# Editing a nanobody against an Acidovorax monooxygenase

The surface this nanobody covers has two parts: a group of largely hydrophobic helices, and neighboring strands that mix charged and nonpolar side chains. It belongs to an antibiotic biosynthesis monooxygenase from Acidovorax sp. All structures and binding outcomes here are computed, and none has been tested by experiment.

Target sequence: MPANHAKTHRATARFRIDKFAAPTPAVDEFVAQMKHLQTTLQAQPGCTHAAVLTDLGGPGRFNVLTWVEWQDQASVDAAAAVMQKQFASSGFDPKAFMQRLGVDGDLGVYAAV

Starting nanobody: QVQLQESGGGLVQAGGSLRLSCAASGRTDSLVAMGWFRQAPGKEREFVTAIIGLFGMTNYADSVKGRFTISRDNAKNTAYLQMNSLKPEDTAVYYCAGGGRVRLNGESFGDYWGQGTQVTVSS

Modelled complex:
């Protein structure tokens, strides 16, 4: 076996970290949907961690954070294709969903240092 | 760094169509979004459209909704802008833009810019 898989993937790992501003009436539905989508992502090759986090309080407007870790960018690209197929088959429209709930997001991708 | 190269601009009659391409190279895994802005002579650069995030969510300026469609081919690191039912007011230099950190509903991003391609729509 290659030496220590967890440590050998640090340089290629990609972290998709998005922050969302969800209006108070929409928070529960938004979080539930994000957890549901992460179930599919967690099943994909190369996904090493996923979490939906909530703000514990404070003056900022972003109150939900989604955190997904990937072994490499190829894993991210493959998962995106699976998610788009799932959306087509289920009829889920992420843009319409976000608009209906009034959710805004700050989307980013990170690498470990 | 990410480099962006536009292609597909040109002269077209009103009512016609054009397809623009934007090929990204370099650290393309840093891109969360790709999109298009345009600048007509004497005007500020304005947002046209973006495709954002893992799910490929799209935003459009009101002036182009229903006429323009953005798409992305991740394997080729290329974004496309299909422009249909073109009007003289669409005449502008079109710039590809890329963002490594973007607002989902934002119309202001652009960590990386292409050189621009001229689109001219004659009446």
């Amino acid at each position: 076996m290659p030496a220590n898989h967890a440590k050998t993937h640090r340089a290629t790992a990609r972290f998709r970290i998005d922050k969302f501003a969800a209006p108070t009436p929409a928070v529960d539905e938004f979080v539930a949907q994000m957890k549901h989508l992460q179930t599919t992502l967690q099943a994909q090759p190369g996904c090493t961690h996923a979490a939906v986090l909530t703000d514990l309080g404070g003056p900022g407007r972003f109150n939900v954070l989604t955190w997904v870790e990937w072994q490499d960018q190829a894993s991210v690209d493959a998962a995106a294709a699976v998610m788009q197929k799932q959306f087509a088959s289920s009829g889920f429209d992420p843009k319409a969903f976000m608009q209906r709930l009034g959710v805004d997001g700050d989307l980013g991708v990170y690498a470990a240092v | 760094q990410v480099q962006l190269q536009e292609s597909g601009g040109g002269l077209v009659q009103a009512g016609g169509s054009l397809r623009l391409s934007c090929a990204a190279s370099g650290r393309t895994d840093s891109l969360v979004a790709m999109g298009w802005f345009r600048q007509a002579p004497g005007k500020e650069r304005e947002f046209v459209t973006a495709i954002i995030g893992l799910f490929g969510m799209t935003n459009y300026a009101d002036s182009v909704k229903g006429r323009f469609t953005i798409s992305r081919d991740n394997a080729k690191n290329t974004a496309y802008l299909q422009m249909n039912s073109l009007k003289p007011e669409d005449t502008a230099v079109y710039y590809c833009a890329g963002g490594g950190r973007v607002r989902l509903n934002g119309e202001s991003f652009g960590d990386y810019w292409g050189q621009g391609t001229q689109v001219t729509v004659s009446s």

Numbering is sequential along each chain, with no antibody scheme. The binder's CDR2 faces the helices, while CDR1 and CDR3 mainly meet the strands. Each trial edits the template, the best design so far, and is compared with it.

## Trial 1: G53K

Predicted binding deteriorates sharply after G53K. The binder's Gly53, in CDR2, only grazes the target's Arg16 and Leu107, and the variant cannot be placed reliably. Lysine probably brings too much bulk, along with a positive charge near Arg16.

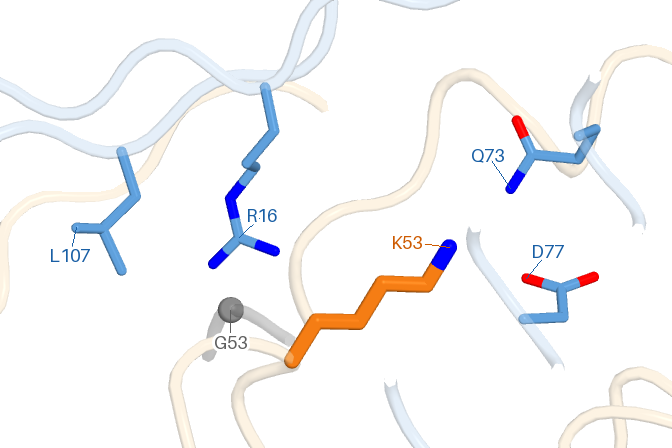
G53K near target Arg16 and Leu107, with the old side chain gray, the new one orange and target residues blue. Each close-up shows one of several predicted models, with close polar atoms joined by dashes; the text counts only contacts that most of the models share.

## Trial 2: L104R

The modeled effect of L104R on target engagement is a steep reduction. The binder's Leu104, in CDR3, rests against target Met98, Gly105 and Leu107 and forms a backbone hydrogen bond with Gly105. Arginine leaves no dependable pose, plausibly because these nonpolar neighbors cannot accommodate its charge.

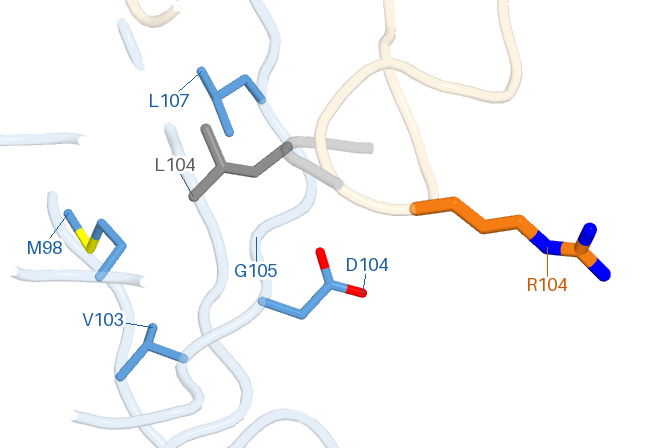
L104R, laid onto the template's pose, near target Met98, Gly105 and Leu107.

## Trial 3: R103L

Introduced into CDR3, R103L lowers the expected affinity. The binder's Arg103 forms a salt bridge with target Asp104 and touches Phe62 and Asp106; leucine keeps only the Asp106 contact. The bridge seems to be worth more than any repulsion from the target's nearby Arg61.

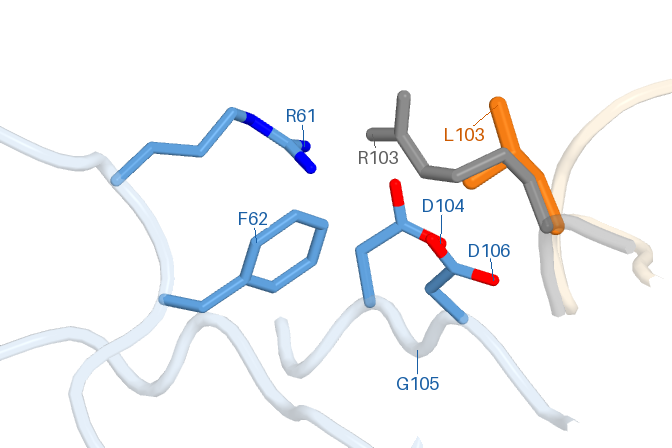
R103L with target Arg61, Phe62, Asp104 and Asp106.

## Trial 4: R101H

R101H computes as flat for binding. In CDR3, histidine trades arginine's salt bridge with target Asp106 for a hydrogen bond and loses the bond to Tyr110. It also removes a positive charge near target Lys19, while binder Met57 gains contact with target Met98. These changes may cancel, and the template keeps arginine.

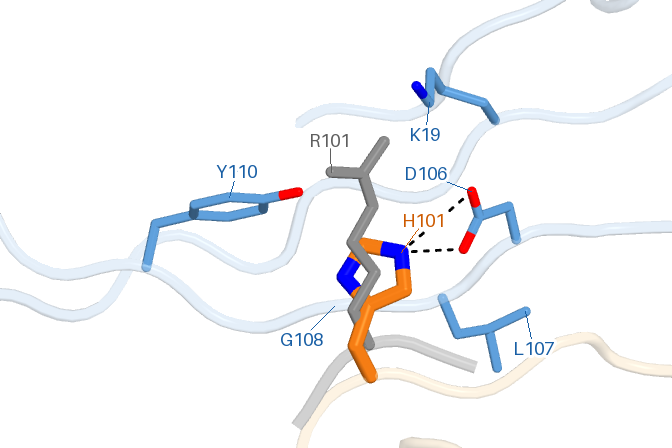
R101H with target Lys19, Asp106 and Tyr110.

## Trial 5: L54R

Binding is predicted to fall steeply after L54R. The binder's Leu54, in CDR2, lies against the target's helical Ala80, and with arginine the placement becomes uncertain. A charged group is probably costly in these largely nonpolar surroundings.

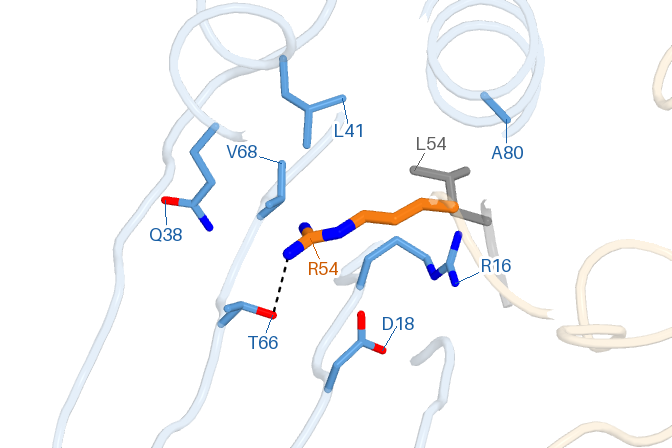
L54R among target Arg16, Leu41, Val68 and Ala80.

## Trial 6: L54I

With L54I, modeled engagement is comparable to the template's. Isoleucine retains the contact with target Ala80 and adds a backbone hydrogen bond to Gln84. Moving the branch of a same-sized hydrophobic side chain apparently changes little, and the edit is not kept.

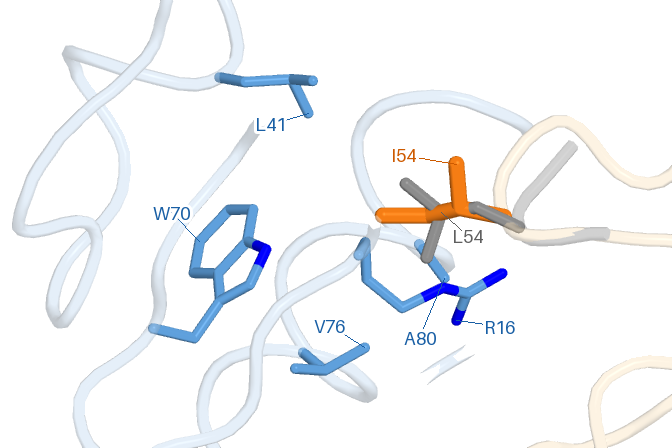
L54I with target Trp70, Val76 and Ala80.

## Trial 7: F55Q

F55Q severely compromises the expected affinity. The CDR2 residue Phe55 nestles among the target's Leu37, Met83, Phe87 and Pro94, and the glutamine variant finds no reliable pose. A flexible, polar amide is presumably a poor substitute for a ring in this hydrophobic pocket.

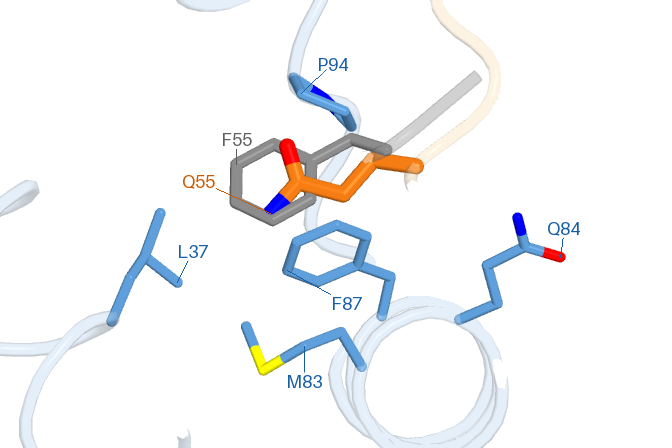
F55Q, laid onto the template's pose, among target Leu37, Met83, Phe87 and Pro94.

## Trial 8: R103Y

The computed outcome of R103Y is negative for binding. Tyrosine touches target Asp106 but loses the Asp104 salt bridge and the Phe62 contact, and binder Arg101 sits less snugly against Asp106. As with leucine, the missing charge is a likely cause.

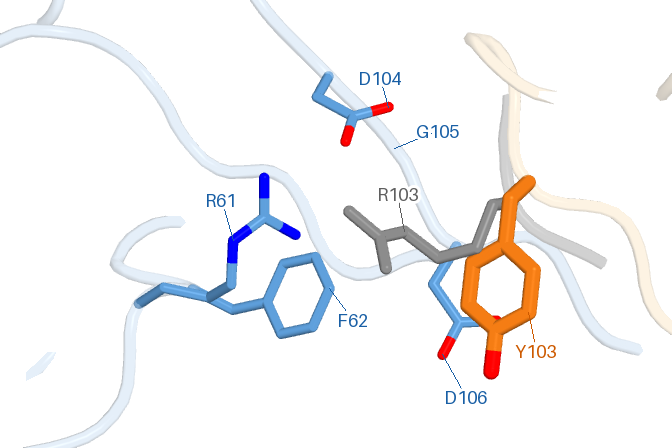
R103Y with target Phe62, Asp104 and Asp106.

## Trial 9: V102Y/N105Y

After V102Y/N105Y, predicted binding is much weaker. In the template's CDR3, Val102 pairs backbone to backbone with target Leu107, and Asn105 hydrogen-bonds to target Asp104. The variant has no trustworthy placement. Bulky rings may disturb this pairing, but neither edit can be blamed alone.

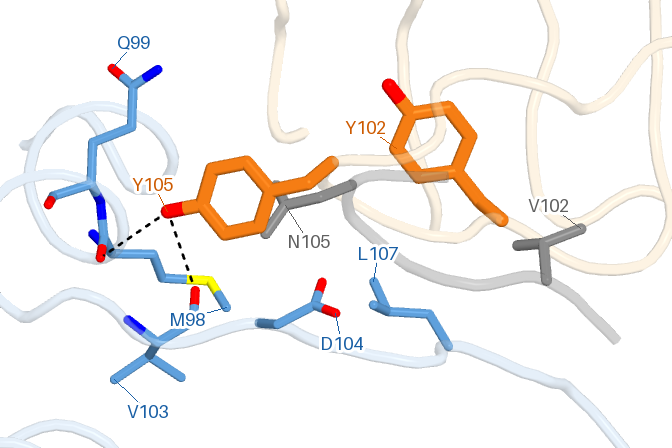
V102Y/N105Y near target Met98, Asp104 and Leu107.

## Trial 10: L54M

L54M improves modeled engagement and becomes the template. Where leucine meets only target Ala80, methionine also reaches Leu41, Trp70, Val76 and Ala79. It makes a backbone hydrogen bond to Gln84, but so does isoleucine, without benefit. The gain therefore probably comes from a longer, unbranched, uncharged side chain filling the hydrophobic recess.

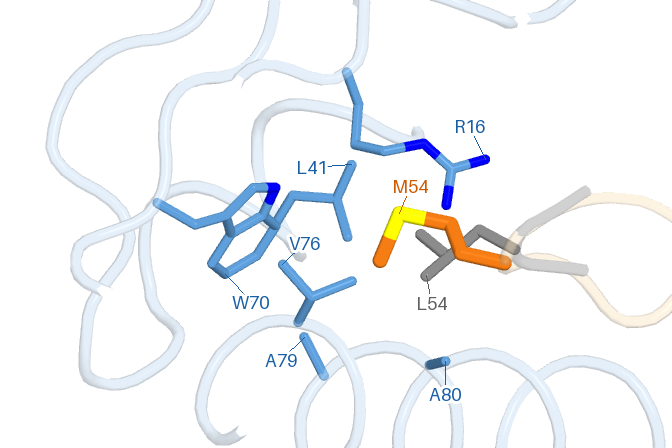
L54M among target Leu41, Trp70, Val76, Ala79 and Ala80.

## Trial 11: R103Y

Introduced into the new template, R103Y reduces the expected affinity. Tyrosine again keeps contact with target Asp106 and gives up the salt bridge to Asp104. The apparent preference for a positive charge here survives the change in CDR2.

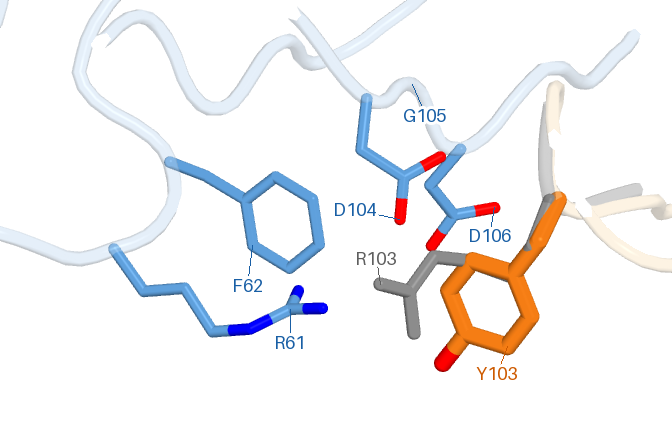
R103Y beside target Arg61, Asp104 and Asp106.

## Trial 12: F55I/V102L

F55I/V102L computes as strongly negative for binding, with no settled pose. Isoleucine removes the ring from the target's pocket around Met83 and Phe87, while leucine enlarges the residue paired with target Leu107. Both edits are hydrophobic, so shape may matter, though their effects cannot be separated.

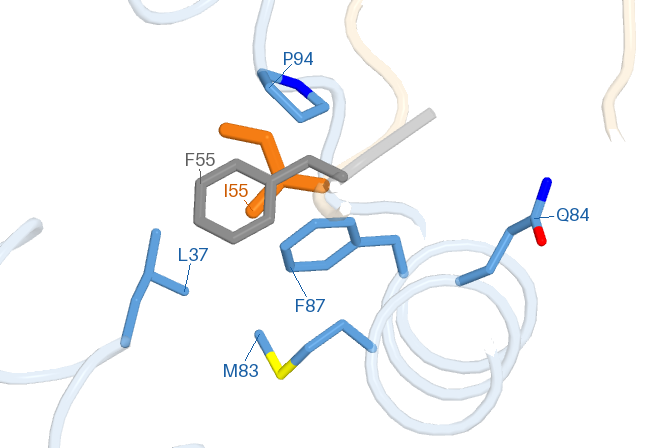
F55I among target Leu37, Met83, Phe87 and Pro94.

## Trial 13: D29Q

Predicted binding deteriorates greatly after D29Q. The binder's Asp29, in CDR1, forms a salt bridge with target Arg14 and touches Gln73; the variant cannot be positioned with confidence. Neutral glutamine may also leave the repulsion between binder Arg27 and target Arg14 uncompensated.

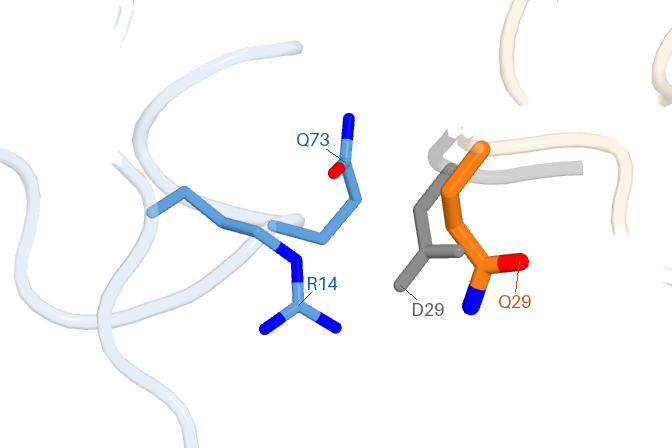
D29Q with target Arg14 and Gln73.

## Trial 14: S30D/L104F

The effect of S30D/L104F on modeled engagement is a large loss. Binder Ser30, in CDR1, merely brushes target Val109, whereas binder Leu104 fits against target Gly105 and Leu107. No reliable pose remains. The ring may crowd the strand, but the added charge could also be responsible.

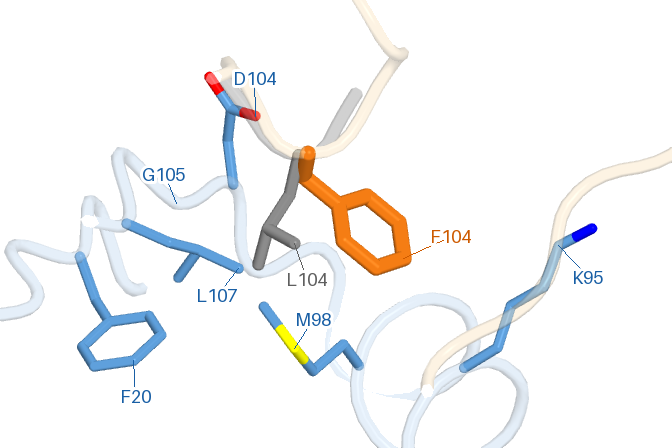
L104F near target Met98, Gly105 and Leu107.

## Trial 15: M57I

M57I raises the expected affinity and is carried forward. At this CDR2 position, isoleucine keeps methionine's contacts with target Pro94 and Lys95 but loses Met98. Binder Lys65 also no longer lies close to the like-charged Lys95. Reduced repulsion or a stiffer side chain might help, but the contacts do not clearly explain the gain.

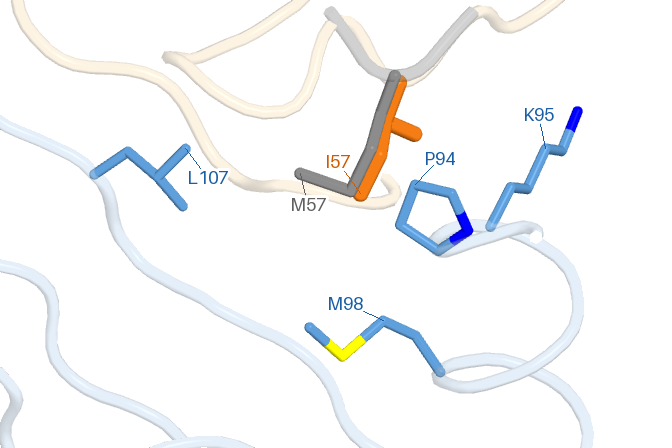
M57I with target Pro94, Lys95 and Met98.

## Trial 16: I52M/G106S

The computed outcome of I52M/G106S is positive for binding, and both edits enter the template. In CDR2, Met52 lies against target Leu107, which isoleucine hardly reaches. Binder Val102 also closes on Leu107, and binder Ile57 gains target Met98. The CDR3 position 106 has no steady contact as glycine or serine. Tighter hydrophobic packing is a plausible cause, but neither edit is tested alone.

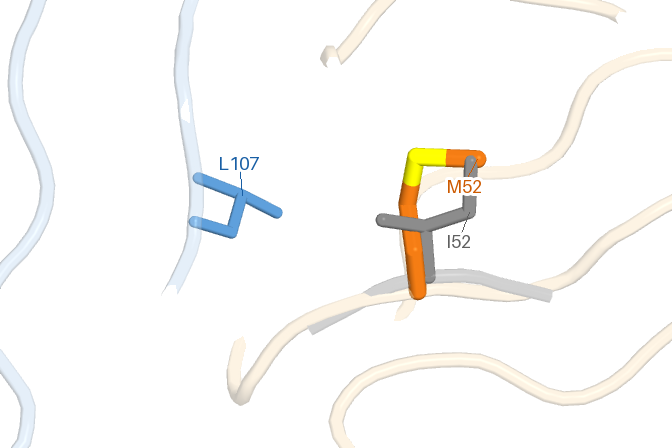
I52M beside target Leu107.

## Trial 17: D29Q

On this template, predicted binding drops sharply after D29Q. This time a pose is obtained: glutamine still touches target Gln73, but the salt bridge with Arg14 is gone. That strengthens the inference that aspartate's charge is what matters.

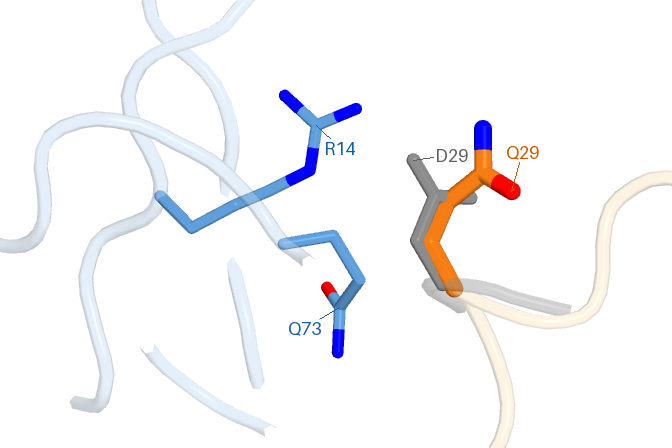
D29Q beside target Arg14 and Gln73.

## Trial 18: S30I/S108D

S30I/S108D leaves modeled engagement about level and is not adopted. Like serine, binder Ile30 only skims target Val109, and position 108 in CDR3 has no lasting contact before or after. Both seem peripheral to the interface.

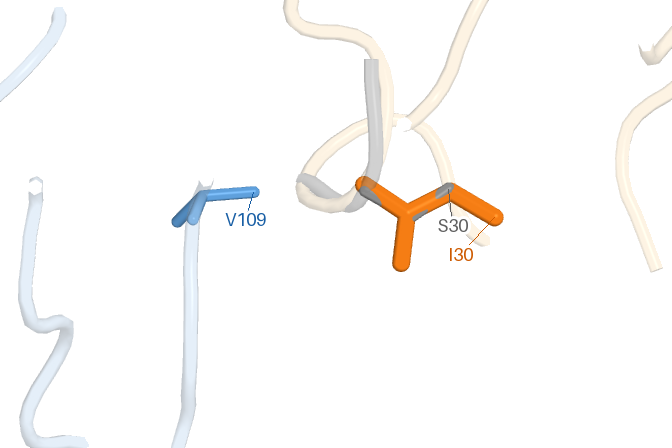
S30I near target Val109.

## The best design

The best design carries I52M/L54M/M57I/G106S. It is predicted to bind far better than the starting nanobody, with a confidently modeled interface.

Final sequence: QVQLQESGGGLVQAGGSLRLSCAASGRTDSLVAMGWFRQAPGKEREFVTAIMGMFGITNYADSVKGRFTISRDNAKNTAYLQMNSLKPEDTAVYYCAGGGRVRLNSESFGDYWGQGTQVTVSS

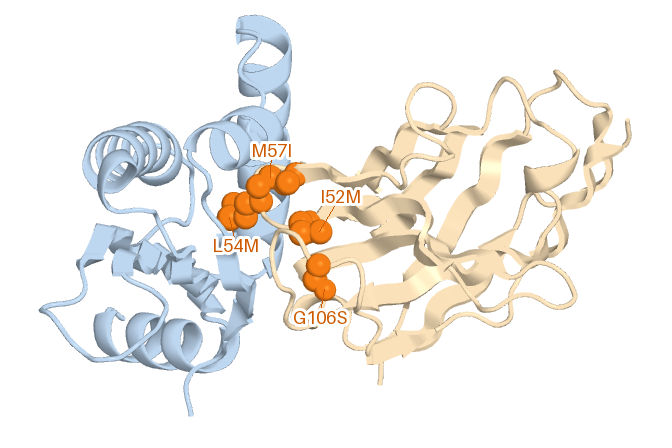
The final complex, with the target pale blue, the binder pale orange and side chains that differ from the start as orange spheres.

## What this target wants from a binder

Against the helices, the predictions favor well-fitted hydrophobic side chains in CDR2: flexible Met54 reaching target Trp70 and Val76, aromatic Phe55 beside Met83 and Phe87, and Ile57 against Pro94. Binder Met52 on target Leu107 is also favored, though only as tested with G106S.

Along the strands, they favor keeping binder Val102 and Leu104, whose backbones pair with target Leu107 and Gly105. They also favor a negative charge at binder position 29 for target Arg14, and a positive one at binder position 103 for target Asp104. The binder's position 101 accepts histidine as well as arginine.

The changes to avoid, by these predictions, are neutralizing binder Asp29 or Arg103, putting long positive side chains at binder positions 53, 54 or 104, and replacing Phe55 with a polar residue. Enlarging binder Val102 or Leu104 into aromatic residues also looks risky, although that evidence comes only from paired edits.